# Editing a minibinder against a winged helix-turn-helix regulator

The target is a winged helix-turn-helix transcriptional regulator from Eubacteriales.

Target sequence: MMMNGHGLDISVEAYREAAKELDRVWSRLSRACGLSEGEYWALVMIREGCTTQTEISEQLSMNKQTVHSALKQLIRRGIVRLETQPGNLRVKEIVLTEAGESFTEKYVDTMMDIEERVWNELTKAERREMIRASQKYNRLLKKALEQYFES

Starting 75-residue binder: PSSRVEEALRRFARFRKLRRWLEENGSLEELVARFQRWLDENYGDDAESFDITYFYRAFRRFLRENGLYEKIRGR

Co-folded model of the target and the binder:
């Protein structure tokens, strides 16, 4: 007798596979613009107002050396530069170049607008449940891992 | 005055050209005040803990809800 396979697989493995598929979608974007994933998300953080490696490292949960490498590549490509703050010559901020603004508009702003449109194609109930369930799972997992590392 | 909101808006690269135009035309204070009131209405004291990226996301929502998003993109 053949089993009817209409049921949704709700295992943690199915969840992990869905997460990997999403990662592959974003990886296609970074490849299309010639950036690594780290470089792409560092650029997103810069677009959203981060001006220092420390801010980017904290927002992305990336170690500082990885952020530094991403920043070097963004500078090499002429997308960003370091600019000294008026009144404090030892502090440098990451800023977009003119070319970087055009690049970021094409590959970051457009995709954020697309993502928002796609998000709103979900029902309000779906959006609410995805947020609620994700936040709950993250809290439970964080707590379990903290207990594990403390034992 | 130089507020946390005004400083955050200075840092938003996407809106840099529009912000500069507003500064040169004396309109930036009005936008800052409107956004601050909107933050108070929508988040209250929770906005005191916003980091820069949360301010950015809130500002985008503000622009859309107030019919300003298309005007800013046209600049």
């Amino acid at each position: 007798m053949m089993m009817n396979g209409h049921g949704l697989d709700i295992s943690v493995e199915a969840y992990r596979e869905a997460a990997k598929e999403l990662d592959r979608v974003w990886s296609r974007l970074s490849r299309a613009c010639g950036l690594s994933e780290g470089e792409y998300w560092a650029l997103v953080m810069i677009r959203e107002g981060c001006t220092t490696q420390t801010e980017i490292s904290e927002q992305l949960s990336m170690n500082k050396q990885t952020v530094h490498s991403a920043l070097k590549q963004l500078i090499r490509r002429g997308i960003v530069r370091l600019e000294t703050q008026p009144g404090n010559l030892r502090v440098k901020e990451i800023v977009l170049t003119e070319a970087g603004e055009s690049f970021t508009e094409k590959y970051v702003d457009t995709m954020m607008d697309i993502e928002e449109r796609v998000w709103n194609e979900l029902t309000k109930a779906e959006r609410r449940e995805m947020i609620r369930a994700s936040q709950k799972y993250n809290r439970l997992l964080k707590k379990a891992l903290e207990q594990y590392f403390e034992s | 005055p130089s507020s946390r909101v005004e400083e955050a808006l200075r840092r938003f690269a996407r809106f840099r050209k529009l912000r500069r135009w507003l500064e040169e035309n004396g309109s930036l204070e009005e936008l800052v005040a409107r956004f601050q009131r909107w933050l108070d209405e929508n988040y209250g004291d929770d906005a005191e803990s916003f980091d820069i990226t949360y301010f950015y996301r809130a500002f985008r929502r503000f622009l859309r809800e107030n019919g300003l998003y298309e005007k800013i993109r046209g600049r």

All structures and binding effects here are inferred by computation, not observed in experiments.

1. Does R11H leave the target bound more firmly than the starting design does? No, the predicted hold is far weaker. In the binder's first helix, Arg11 forms a salt bridge with the target's Glu55, and both packs against and hydrogen-bonds to the backbone of target Gly49. The histidine variant has no reliable pose, perhaps because histidine is shorter and mostly uncharged.

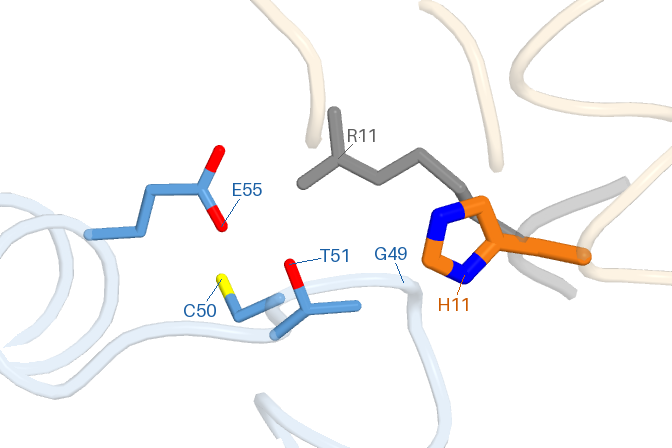
R11H overlaid on the starting pose near target Gly49 and Glu55, with the old side chain gray, the new one orange and target residues blue. These views use one predicted model apiece and draw its polar contacts as dashes; a bond that most other predictions lack is treated as absent in the text.

2. Does F12N weaken or strengthen the binder's grip? It is predicted to weaken it. Phe12, also in the first helix, only grazes the target's Glu48 and Gly49, yet with asparagine the placement becomes uncertain. Such light contact explains little, so the ring may matter more for the binder's own packing.

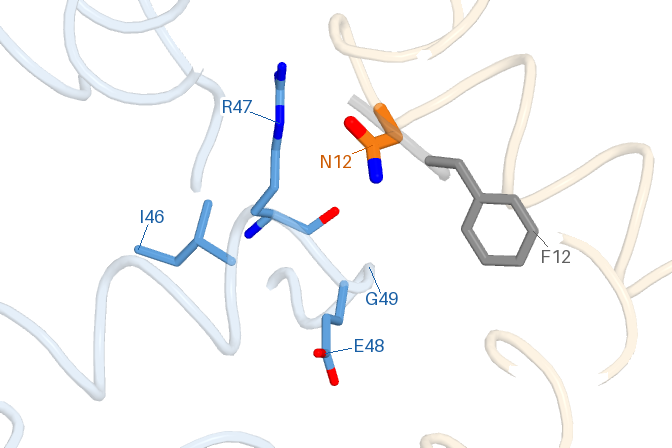
F12N overlaid on the starting pose near target Glu48 and Gly49.

3. Does the binder bind better with R11N? No, predicted binding is far worse, and no convincing complex emerges. Asparagine can donate hydrogen bonds, but it is short and neutral. It probably cannot reach the target's Gly49 backbone and Glu55 together as arginine does.

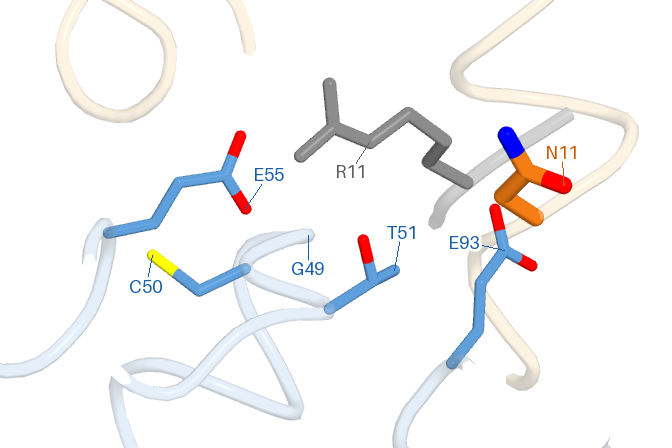
R11N overlaid on the starting pose near target Gly49 and Glu55.

4. Is complex formation favored or disfavored by I52Y? The model disfavors it. Ile52, at the start of the binder's fifth helix, rests against Gly49 in a target loop. Glycine has no side chain, which allows a close approach, and a bulky tyrosine may crowd that fit. The variant cannot be placed with confidence.

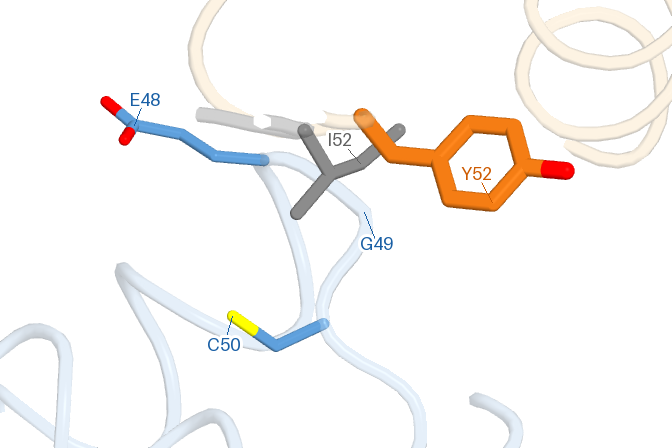
I52Y beside target Glu48, Gly49 and Cys50.

5. Does the I52N variant outperform the parent, the best design so far? No, it is expected to bind less well, and its pose is unresolved. Asparagine is close to isoleucine in size, so bulk is an unlikely cause. A polar amide may be a poor substitute for hydrocarbon against the target's Gly49.

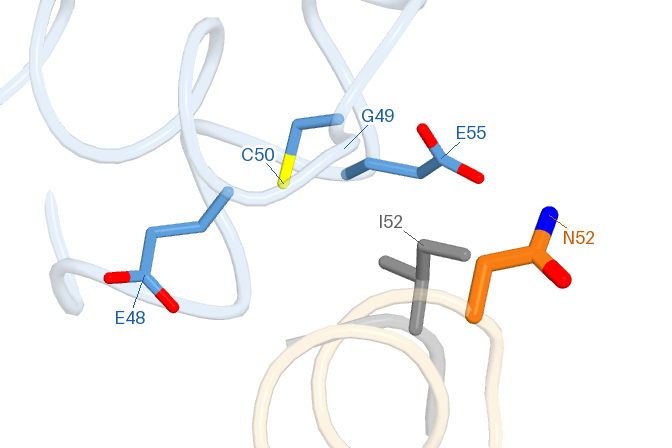
I52N beside target Glu48, Gly49 and Cys50.

6. Does Y56T impair binding? Yes, in the prediction it does. Tyr56, in the binder's fifth helix, lies against the target's Glu48. Threonine keeps a hydroxyl but gives up the ring, and no dependable pose remains. This suggests that the position needs reach and a broad surface.

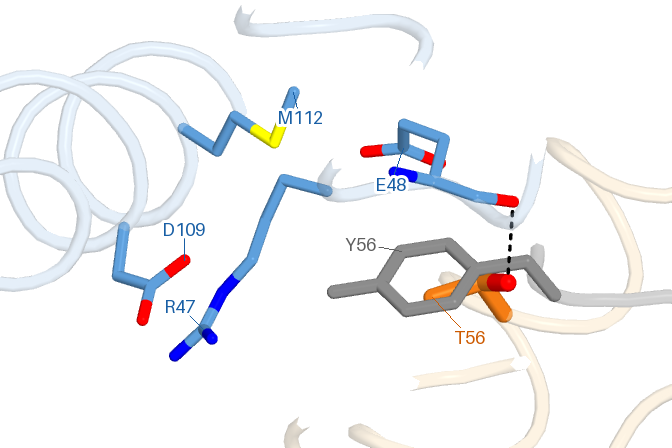
Y56T near target Arg47 and Glu48.

7. Is the target held more firmly with Y56W? Yes, far more firmly in the model. Trp56 keeps the contact with target Glu48 and extends to Arg47, plausibly because its larger ring covers more of these long side chains. Nearby, binder Phe15 now packs against target Arg47 and Leu96. Binder Arg14 stops packing against Asp109 and the like-charged Arg47, and gains a salt bridge with target Glu93. These shifts may share in the benefit, and Y56W joins the parent.

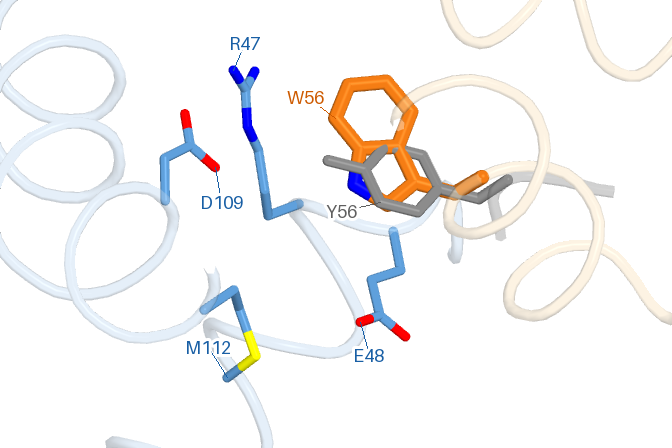
Y56W near target Arg47, Glu48, Asp109 and Met112.

8. Does F12L loosen or tighten the grip? The predicted grip is much looser, with no settled pose. Leucine preserves the hydrophobic character of Phe12, which still only brushes target Glu48 and Gly49. Those contacts do not explain the loss. Since asparagine also fared poorly, the ring's shape may help support this part of the binder.

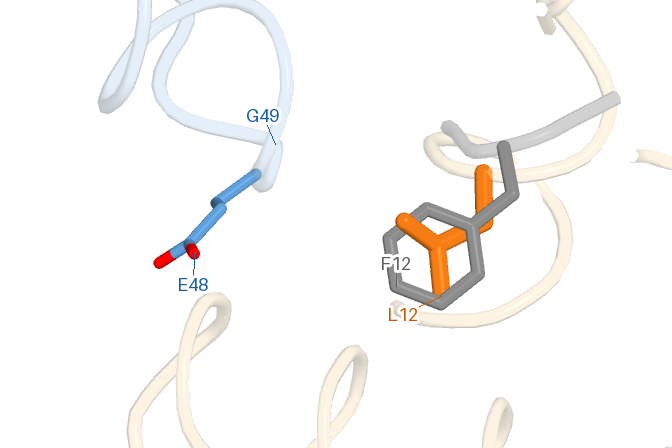
F12L near target Glu48 and Gly49.

9. Does the binder bind better with D51T? No, it is computed to bind far worse. Asp51 sits in the binder loop just before the fifth helix and hydrogen-bonds to the target's Gln59. Threonine is neutral, branches close to the backbone and holds its polar group nearer the chain. With no trustworthy pose, it is hard to say which difference matters.

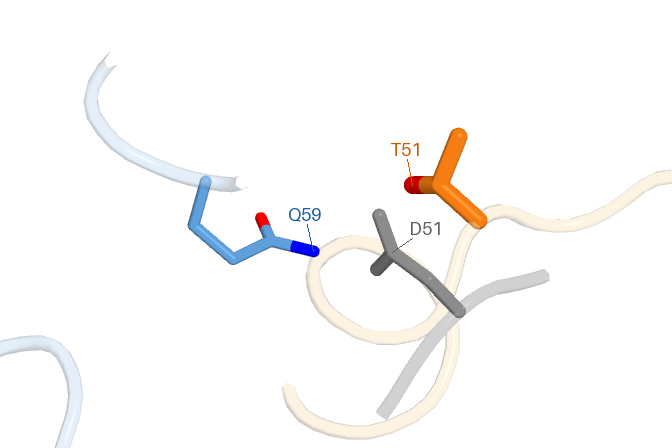
D51T overlaid on the parent's pose near target Gln59.

10. Does R64K favor or disfavor the complex? It favors it, according to the prediction. Like the arginine it replaces in the fifth helix, Lys64 forms salt bridges with target Asp113 and Glu116, so its own contacts do not explain the gain. Small adjustments elsewhere may: binder Phe15 packs against target Glu101, Arg16 forms a salt bridge with that same glutamate, and Arg60 packs against target Met112. R64K is carried forward.

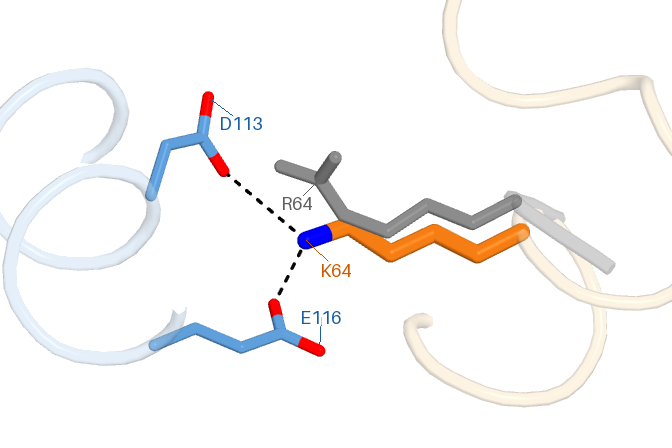
R64K facing target Asp113 and Glu116.

11. Does the R16V variant outperform the parent? Yes, its predicted binding is better. Arg16, in the binder's second helix, has a salt bridge with target Glu101 but also sits near the positive Arg81. Valine gives up both the attraction and the repulsion, while keeping the packing against target Glu98 and a backbone hydrogen bond to Glu101.

Binder Lys17 gains a backbone hydrogen bond to Glu101, Arg20 pairs with Glu98, and Arg57 packs against target Glu48. Binder Phe15 loses touch with Glu101, and Thr53 drops its hydrogen bond to target Gln59. Relieving the repulsion and letting the helix settle probably outweigh the losses. R16V stays in the parent.

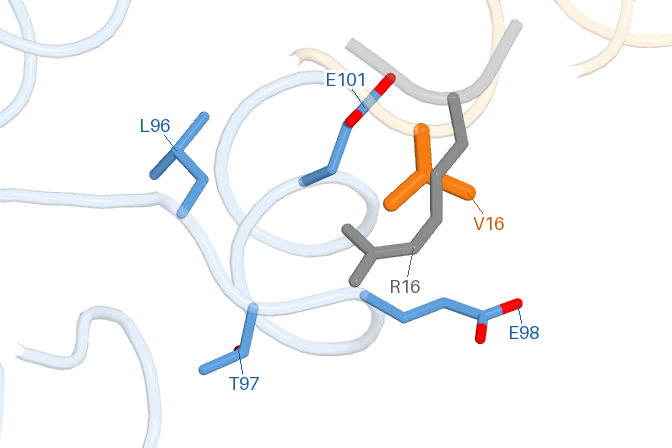
R16V near target Leu96, Glu98 and Glu101.

12. Does F15Y impair binding? Yes, severely in the model. Phe15, in the loop between the binder's first two helices, packs against target Arg47 and Leu96. Tyrosine keeps Arg47, touches Glu101 and hydrogen-bonds to Glu105, but leaves Leu96. Binder Val16 shifts from Glu98 to Glu101, Lys17 loses its backbone bond to Glu101, and Arg57 stops packing against Glu48. The new hydrogen bond seems a poor trade for hydrophobic contact and well-seated neighbors.

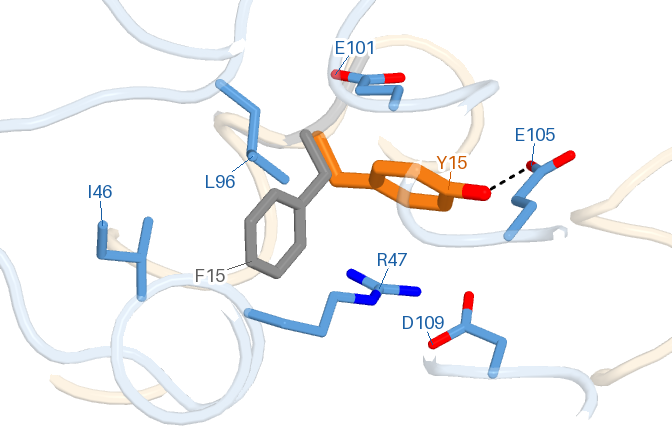
F15Y among target Arg47, Leu96, Glu101 and Glu105.

13. Does I52V leave the target bound more firmly than the parent does? No, the predicted hold is about the same. Valine packs against target Gly49 just as isoleucine does. Set beside the tyrosine and asparagine results, this suggests that a compact, branched, nonpolar side chain is enough here. The parent keeps Ile52.

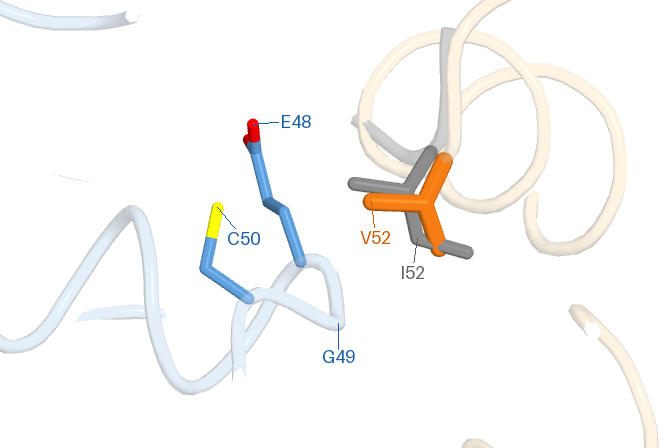
I52V beside target Glu48, Gly49 and Cys50.

14. Does F15I weaken or strengthen the grip? It weakens the computed grip greatly. Isoleucine loses target Leu96 and only skims Arg47 and Glu101. Binder Val16 again moves from Glu98 to Glu101, Lys17 loses its backbone bond to Glu101, and Arg20 loses its salt bridge with Glu98. Both replacements for Phe15 disturb the second helix's contacts, so the plain aromatic ring appears to anchor this region.

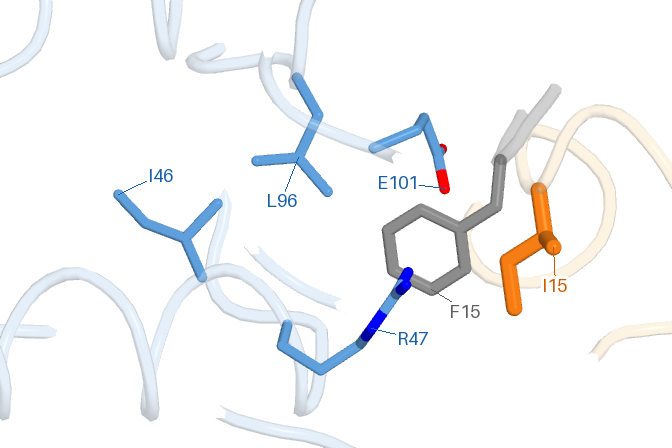
F15I among target Arg47, Leu96 and Glu101.

15. Does the binder bind better with D51S? No, binding is expected to be far worse, and the model finds no clear placement. Serine lacks threonine's branch, so branching alone is unlikely to explain the earlier loss. Both put a short, neutral hydroxyl side chain where Asp51 offers a carboxylate to target Gln59.

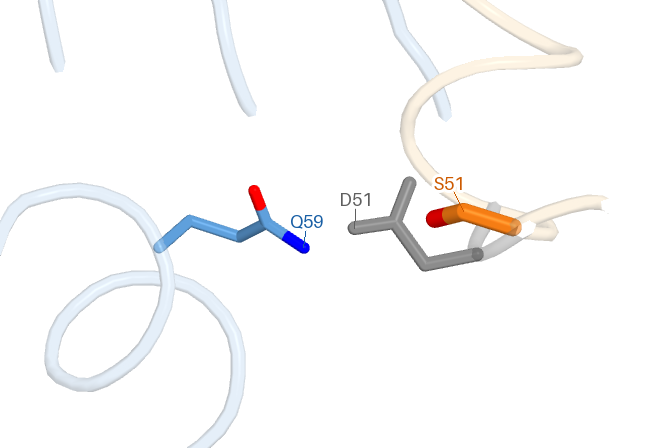
D51S overlaid on the parent's pose near target Gln59.

16. Is complex formation favored or disfavored by T53S? Neither, as the prediction hardly moves. Thr53, in the binder's fifth helix, packs against target Glu48 and Gln59. Serine stays against Glu48 and adds a hydrogen bond to it, but leaves Gln59, while binder Arg57 stops packing against Glu48. The gains and losses appear to cancel, and Thr53 is retained.

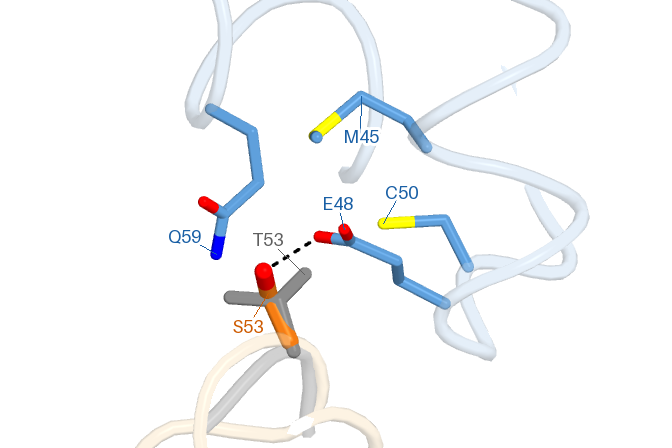
T53S near target Glu48 and Gln59.

17. Does the D51N variant outperform the parent? No, the two are predicted to bind about equally. Asparagine makes only glancing contact with target Gln59, so neither Asp51's hydrogen bond nor its charge seems essential. Unlike serine and threonine, asparagine shares aspartate's shape and side-chain carbonyl, which may maintain the binder loop's conformation. Asp51 remains.

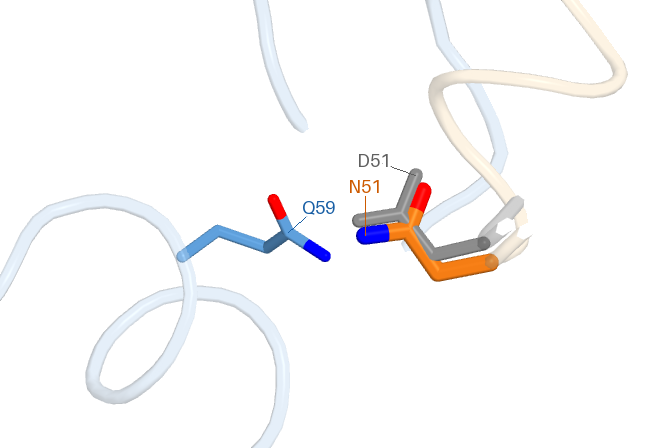
D51N near target Gln59.

18. Does R11Y impair binding? Yes, predicted binding falls sharply, and the pose is uncertain. In the current parent, Arg11 hydrogen-bonds to the target's Gly49 backbone, packs against Thr51 and pairs with Glu55. Tyrosine is long but rigid and neutral. Together with the histidine and asparagine results, this points to a need for both reach and positive charge.

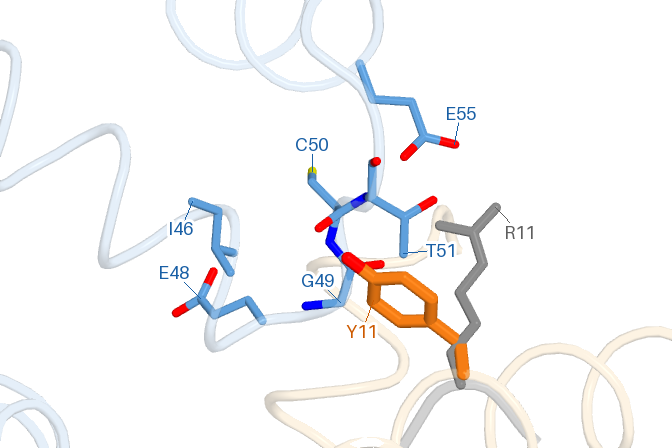
R11Y overlaid on the parent's pose near target Gly49, Thr51 and Glu55.

The best design overall is Y56W+R64K+R16V. It has a confidently modelled interface and is predicted to bind far better than the starting design.

Final sequence: PSSRVEEALRRFARFVKLRRWLEENGSLEELVARFQRWLDENYGDDAESFDITYFWRAFRRFLKENGLYEKIRGR

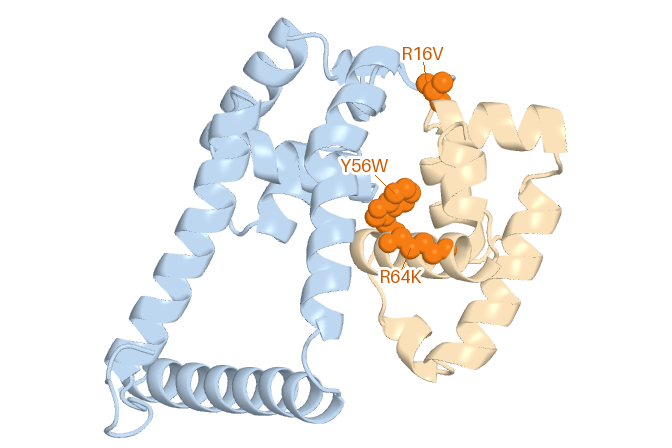
The final complex, with the target pale blue, the binder pale orange and the side chains that differ from the start as orange spheres.

So what does this target want from a binder? The predictions favor close packing around its Arg47, Glu48 and Gly49. Tryptophan at binder position 56 covers Arg47 and Glu48, and phenylalanine at 15 spans Arg47 and Leu96. Position 52 suits isoleucine or valine against Gly49, and 53 accepts threonine or serine beside Glu48. Phe12 is worth keeping despite its faint contact, as is an aspartate or asparagine at 51.

The predictions also favor well-placed positive charges against the target's acidic residues. Binder Arg11 pairs with Glu55 while bonding to the Gly49 backbone, and lysine at 64 does better than arginine against Asp113 and Glu116. Binder Arg14, Lys17, Arg20, Arg57 and Arg60 add salt bridges in the final model, though none was edited. At position 16, where arginine comes close to the target's Arg81, a small neutral valine is preferred.

The changes to avoid, on these predictions, are replacing Arg11, shrinking the aromatic side chains at 12, 15 or 56, and adding a hydroxyl to Phe15. Serine or threonine at 51, and a bulky or polar residue at 52, are also disfavored.